# Tuning a nanobody against a glutaredoxin family protein

The target is a glutaredoxin family protein from unclassified Caldilineaceae.

Target sequence: MSGNMQVVLFTKTNCQLCDAIKYELLDLQAEYAFEIHEEFVETDSNAQEDEQPGVPRVHFERDGRVILCLDYPVKQVELRRAVRAEMKDRSGRQP

Starting nanobody, numbered sequentially along the chain: QVQLVESGGGLVQPGGSLRLSCAASGFTSGILAMGWYRQAPGKQRELVARFYDQAPPRYADSVKGRFTISGDNAKNTVYLQMNSLKPEDTAVYYCNAGTRSSGRSGRIYNYWGQGTQVTVSS

Here is the predicted structure of the unmutated complex.
């Protein structure tokens, strides 16, 4: 049985790699029923850039719980495989 | 209210051409992608072509060289020029648009049109 899945893309402005992942998620969302959420991580207040996780990276969440993390820099092939595995096992195709 | 209005479907003989149009309205944050998917009876819906605001377009292998997707400068309309049509192109063609909701962190949604029938038959 499928639970509602949300994919959280951690991203920043002016990031071609991030945009490639965003478009891949949009394309996958046309095939599978999941939500896409962008979290922009661009802050410089009291944070050092080399101490923050890089972008793009992706979390898969169900019922508010993180079930899978794809770390920086997530690749399109890695993302496609992960979405298909989570949605195939859960029969979460869009109608 | 987001609306996608398709036009240009119809009946055509093999080897013929059609041009589909999709007009989008009601988007508040700009369109990230627009495109066309198709679904034949008994088959799963499949990508035909996708037009992106910041990337080259994407095509299904089965339509490369025959179909061309394009958008206008206003980015409110996308077109699909379909040449050298084959019976296997027969399907309902759905316009799709991806956009971001407003806010500091936002959801990204795909919106769908009602579909337009394309029939390629002798």
């Amino acid at each position: 049985m499928s639970g509602n899945m949300q994919v959280v893309l951690f991203t920043k402005t002016n990031c071609q790699l991030c945009d490639a992942i965003k478009y891949e998620l949009l394309d996958l969302q046309a095939e599978y029923a999941f939500e896409i959420h962008e979290e922009f991580v661009e802050t410089d207040s009291n944070a050092q850039e080399d101490e923050q996780p890089g972008v793009p990276r992706v979390h898969f969440e169900r019922d508010g719980r993180v079930i899978l993390c794809l770390d920086y820099p997530v690749k399109q092939v890695e993302l496609r495989r992960a979405v298909r595995a989570e949605m195939k096992d859960r029969s979460g195709r869009q109608p | 209210q987001v609306q996608l209005v398709e036009s240009g479907g119809g009946l055509v003989q093999p080897g013929g051409s059609l041009r589909l149009s999709c007009a989008a309205s009601g988007f508040t944050s700009g369109i990230l992608a627009m495109g066309w998917y198709r679904q034949a009876p008994g088959k799963q819906r499949e990508l035909v072509a996708r037009f992106y605001d910041q990337a080259p377009p994407r095509y299904a292998d089965s339509v490369k060289g025959r179909f061309t997707i394009s958008g206008d400068n206003a980015k409110n309309t996308v077109y699909l020029q379909m040449n050298s049509l084959k019976p296997e192109d027969t399907a309902v063609y759905y316009c799709n648009a991806g956009t971001r909701s407003s806010g500091r962190s936002g959801r990204i949604y795909n919106y769908w049109g009602q579909g337009t029938q394309v029939t390629v038959s002798s």

Every structure here, and every verdict on binding, is computed rather than measured.

## 1. R50→F and Y109→L

How does predicted affinity change with the binder swaps R50→F and Y109→L?

Prediction: It falls sharply, so the starting sequence remains the working design.

R50, in the binder's CDR2 loop, forms a salt bridge with target D27, while Y109 in CDR3 only grazes the target. The variant cannot be placed reliably, so its contacts are unknown. Phenylalanine's inability to pair with an acid is a plausible cause.

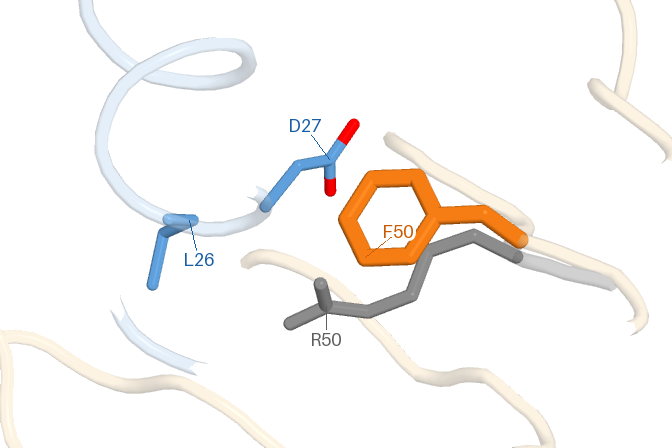
R50→F overlaid on the earlier pose near target L26 and D27, with the old side chain gray, the new one orange and target residues blue. Each close-up shows one of several predicted models, with close polar atoms joined by dashes; a bond that most other predictions lack is treated as absent in the text.

## 2. Q54→K and G106→A

Are Q54→K and G106→A likely to reinforce the interaction?

Prediction: Yes, it is likely reinforced, and this variant becomes the working design.

Position 54 in CDR2 keeps its packing and backbone hydrogen bond to target Y23, and 106 in CDR3 still pairs backbones with target E38. The gains lie elsewhere: binder R100 settles against target E38 and F40, and binder R104 pairs backbones with F40. Alanine may steady the loop along this strand, though neither swap is tested alone.

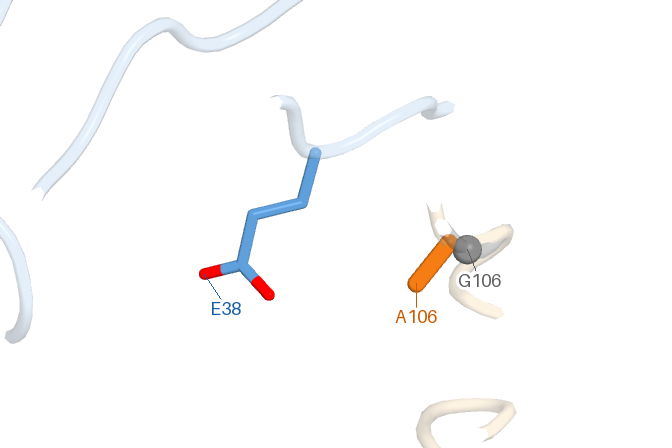
G106→A beside target E38.

## 3. R100→S and N110→A

What happens to binding with R100→S and N110→A in CDR3?

Prediction: Modelled binding stays about level, and neither swap is kept.

Serine replaces the salt bridge to target E38 with a hydrogen bond and loses the packing there and on F40. Alanine gives up hydrogen bonds to target L26 and Q29. New packing of binder L32 and I108 against L26 may compensate.

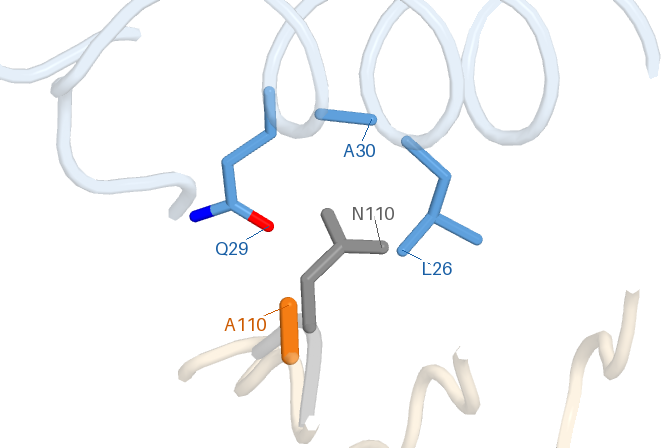
N110→A with target L26, Q29 and A30.

## 4. L32→Y and N110→H

How do L32→Y and N110→H affect recognition of the target?

Prediction: Recognition is expected to suffer badly, so the working design stands.

In CDR1, Y32 reaches target L26 as well as K22. H110 still hydrogen-bonds to target Q29 but no longer to the L26 backbone, and binder I108 loses its backbone bond to Q29. The larger rings may crowd this helix.

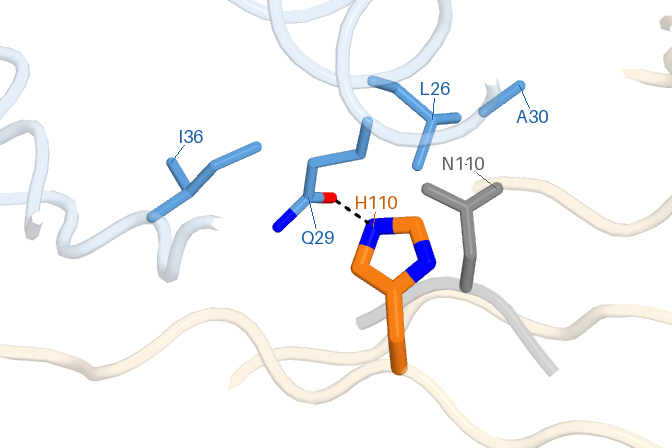
N110→H with target L26, Q29, A30 and I36.

## 5. D53→T and K54→R

Do D53→T and K54→R in CDR2 hurt binding?

Prediction: No, computed binding is essentially unchanged. The swaps are not carried forward.

Both positions keep their hydrogen bonds to target Y23. R54 gains a salt bridge with target D19, but stops packing against Y23 and approaches the positive K22. These effects may cancel.

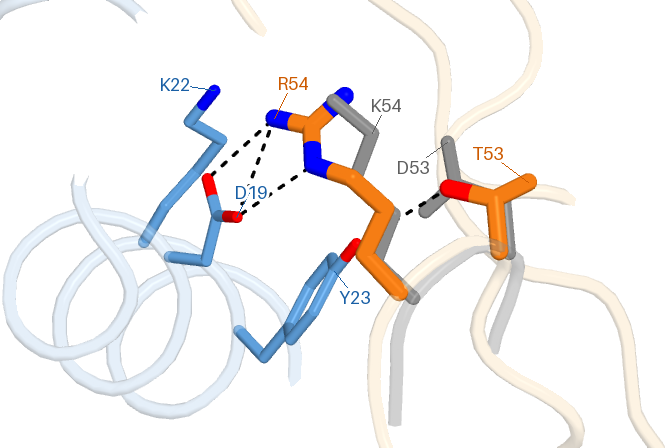
K54→R and D53→T with target D19, K22 and Y23.

## 6. R58→K, G98→A and N110→S

Which way does affinity move with R58→K, G98→A and N110→S?

Prediction: Predicted affinity rises, and all three swaps join the working design.

K58 in CDR2 preserves the salt bridge to target D27. In CDR3, A98 puts a methyl group against target L26, which glycine hardly reaches, while S110 sheds asparagine's hydrogen bonds and rests on target Q29.

Binder L32 and I108 leave target K22 for L26, and binder R50 bonds to the L26 backbone. A closer fit around this hydrophobic leucine may explain the gain, but no single swap can be credited.

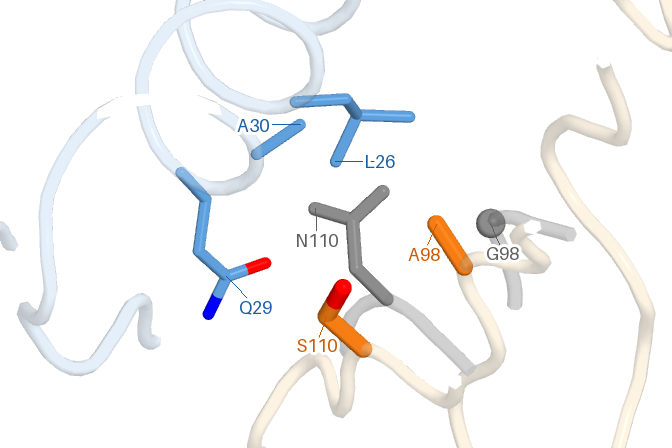
N110→S and G98→A with target L26, Q29 and A30.

## 7. K54→I, A55→M and I108→R

Is the interaction likely to be strengthened by K54→I, A55→M and I108→R?

Prediction: No, it is likely undermined severely, and the variant is dropped.

In the working design, K54 and A55 lie against target Y23, and I108 in CDR3 nestles among target L26, I36 and E38. No trustworthy pose emerges for the variant. Putting a charge into I108's partly hydrophobic site could be costly, as could the changes beside Y23.

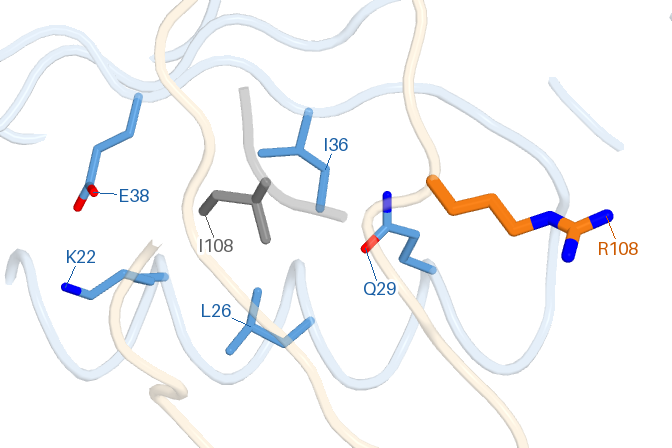
I108→R overlaid on the earlier pose, with target K22, L26, Q29, I36 and E38.

## 8. A55→P and T99→A

If A55→P and T99→A go in, what happens to binding?

Prediction: Expected binding stays put, as does the working design.

Proline rests on target Y23 as alanine does, and position 99 in CDR3 has no lasting target contact either way. Backbone hydrogen bonds from binder K54 to Y23 and from binder R104 to target F40 disappear, while binder Y109 meets target E35. The contacts do not clearly explain the even result.

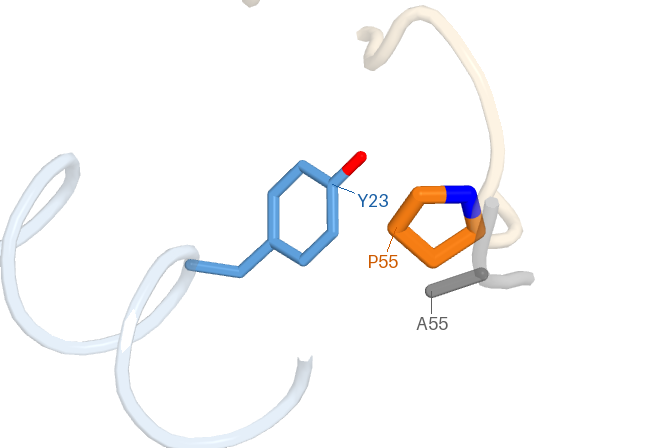
A55→P beside target Y23.

## 9. G103→Q, R107→G and I108→Y

What do G103→Q, R107→G and I108→Y in CDR3 do to recognition?

Prediction: Modelled recognition suffers greatly, and none is kept.

Q103 finds no steady partner, and G107 forfeits a salt bridge with target E35. Y108 retains isoleucine's contacts, touches target K22 and hydrogen-bonds to E38. Yet binder R104 leaves target F40, and binder R50 loses its bond to the L26 backbone. A bulky ring beside a flexible glycine may unsettle the loop.

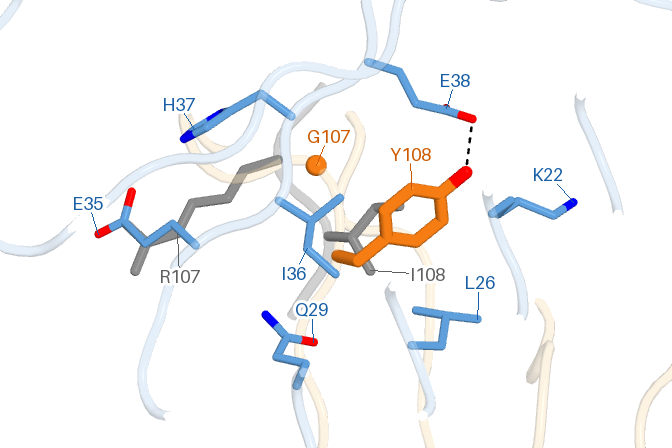
I108→Y and R107→G with target K22, L26, Q29 and E35 through E38.

## 10. R50→W and K54→R

Is binding hurt by R50→W and K54→R?

Prediction: Yes, predicted binding weakens, so the working design is unchanged.

Tryptophan hydrogen-bonds to target D27 but lacks arginine's salt bridge and hold on target L26. Binder L32 and I108 also lose L26. R54 shifts its packing from target Y23 to D19. Since K54→R is tolerated in variant 5, position 50 is the likelier cause.

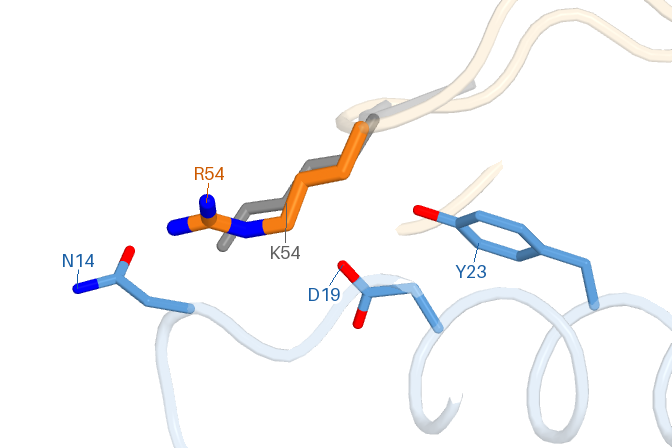
K54→R with target N14, D19 and Y23.

## 11. G30→I and A55→P

What change in affinity follows from G30→I and A55→P?

Prediction: Predicted affinity holds steady, and the swaps are set aside.

Position 30 in CDR1 makes no stable target contact before or after. P55 again sits on target Y23, and binder K54 again loses its backbone bond there, suggesting that this bond is dispensable.

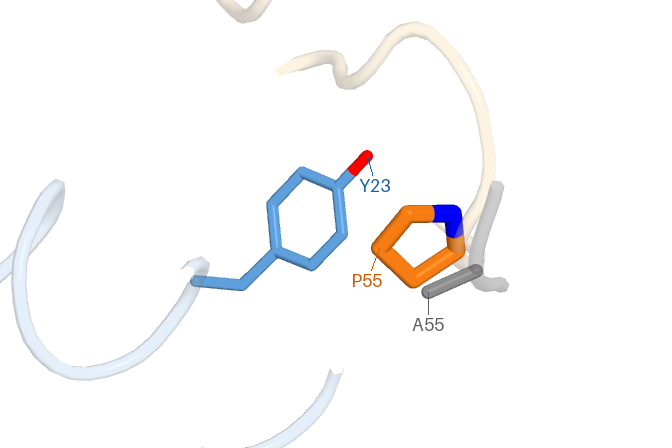
A55→P next to target Y23.

## 12. Y109→V and S110→Y

Would Y109→V and S110→Y reinforce the interaction?

Prediction: No, it is likely undermined, and the working design stays.

V109 loses a faint touch on target Q29. Y110 adds packing and a hydrogen bond at target L26, but binder L32 loses its packing there, R50 its bond to L26, and I108 its bond to Q29. The tyrosine seems to gain contacts at its neighbours' expense.

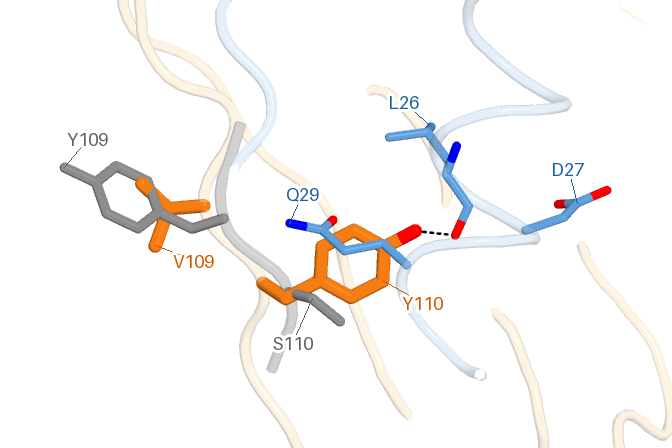
S110→Y and Y109→V with target L26, D27 and Q29.

## 13. Y52→A, S105→R and I108→Y

What becomes of binding after Y52→A, S105→R and I108→Y?

Prediction: Computed binding decreases, and the variant is discarded.

A52 in CDR2 still touches target Y23 but loses the hydrogen bond to D27. R105 in CDR3 turns a hydrogen bond with target E39 into a salt bridge. Y108 again bonds to target E38, this time losing the backbone bond to Q29. Gains along the strand apparently fail to repay losses on the helix.

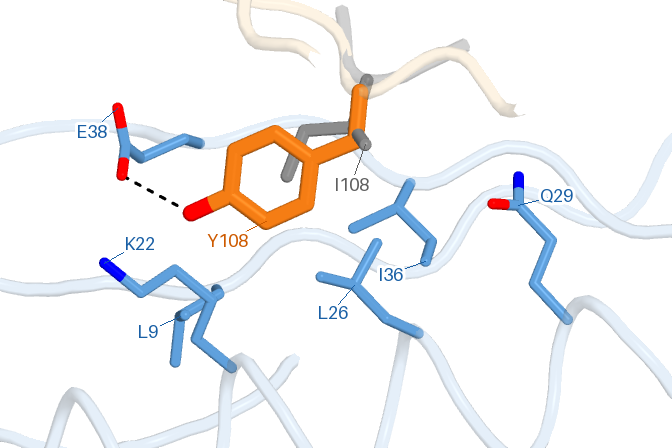
I108→Y with target L9, K22, L26, Q29, I36 and E38.

## 14. S105→T and A106→V

How well does the binder recognise its target with S105→T and A106→V?

Prediction: Recognition is predicted to suffer, so neither swap is adopted.

T105 loses the hydrogen bond to target E39. V106 keeps its backbone pairing with target E38 and adds packing, but binder R104 comes away from target F40. Both new side chains branch close to the backbone, which may distort the loop.

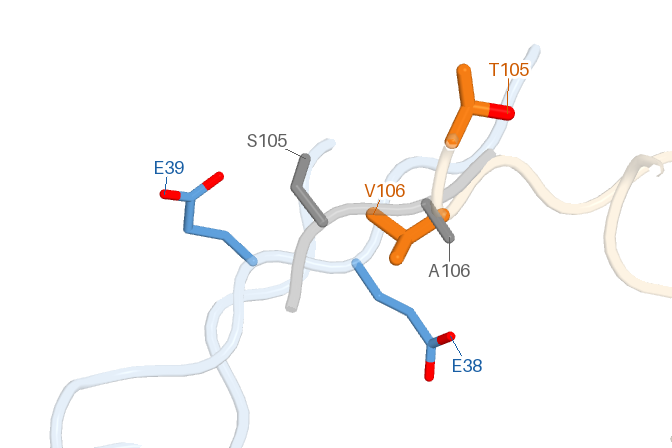
A106→V and S105→T with target E38 and E39.

## 15. A98→I, R107→E and S110→Y

Do A98→I, R107→E and S110→Y harm binding?

Prediction: Yes, modelled binding is much weaker, and the working design is retained.

Without a dependable pose, only the old contacts offer clues. A98 and S110 are small residues against target L26 and Q29 respectively, where bulk may not fit. Glutamate at 107 could repel target E35, arginine's salt-bridge partner.

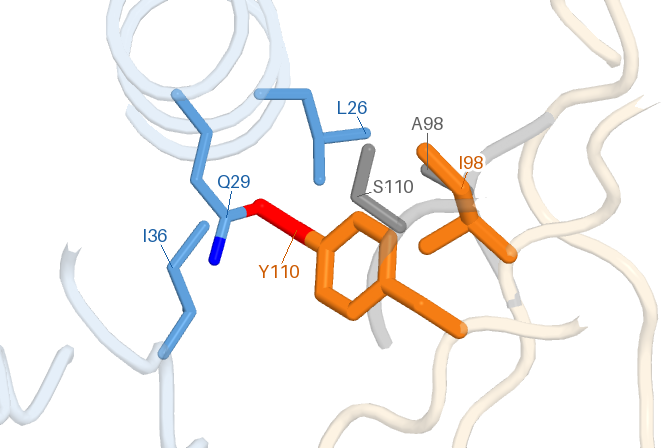
S110→Y and A98→I overlaid on the earlier pose, with target L26, Q29 and I36.

## 16. R50→K and R104→Y

How does affinity respond to R50→K and R104→Y?

Prediction: Predicted affinity is about the same, and the swaps are not kept.

K50 loses contact with target L26 but keeps the D27 salt bridge, suggesting that charge matters most here. Y104 preserves packing and backbone pairing with target F40, neither of which requires arginine.

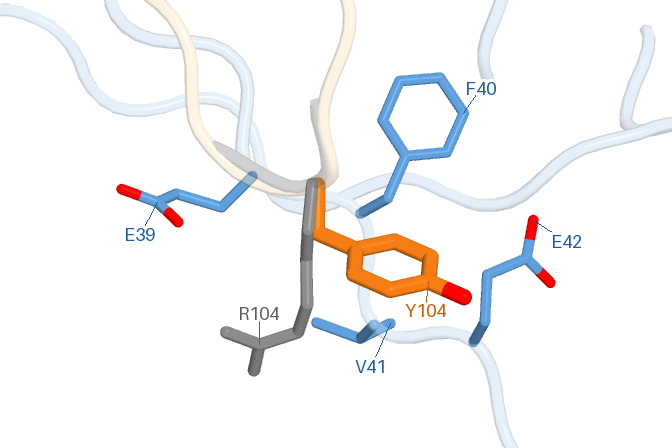
R104→Y with target E39, F40, V41 and E42.

## The resulting design

The best design is variant 6, which carries Q54→K, R58→K, G98→A, G106→A and N110→S. Its predicted binding is far better than the starting nanobody's, and its interface is modelled with confidence.

Final sequence: QVQLVESGGGLVQPGGSLRLSCAASGFTSGILAMGWYRQAPGKQRELVARFYDKAPPKYADSVKGRFTISGDNAKNTVYLQMNSLKPEDTAVYYCNAATRSSGRSARIYSYWGQGTQVTVSS

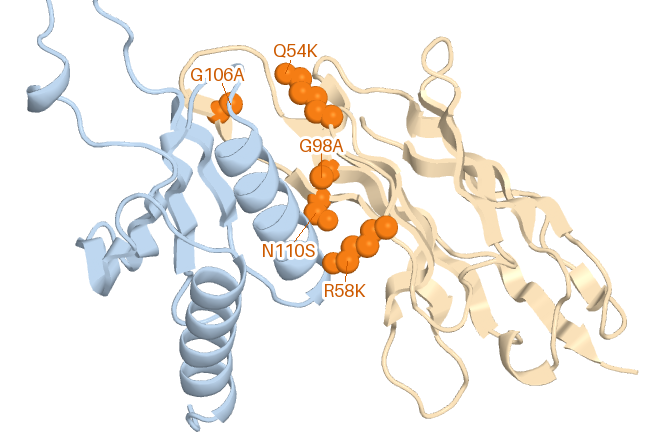
The final complex, with the target pale blue, the binder pale orange and side chains that differ from the start as orange spheres.

## What this target wants

Because the swaps come in groups, these preferences are inferences. On the target's helix, the predictions favor arginine or lysine at binder positions 50 and 58, facing D27, with Y52 adding a hydrogen bond. Binder residues 52 to 55 cover target Y23, and framework Y37 and W112 rest on target A30. Around target L26 and Q29, they favor compact binder side chains: leucine at 32, alanine at 98, isoleucine at 108 and a small residue such as serine at 110.

Along the target's strand, the favored CDR3 pairs its backbone at 104, 106 and 108 with target F40, E38 and I36. Alanine suits 106, while binder R100, S105 and R107 meet the target's glutamates.

The predictions argue against aromatics at 50, arginine or tyrosine at 108, bulk at 98 or 110, branching at 105 and 106 together, and losing the positive charge at 107. A larger side chain can add contacts of its own and still leave a weaker predicted interface.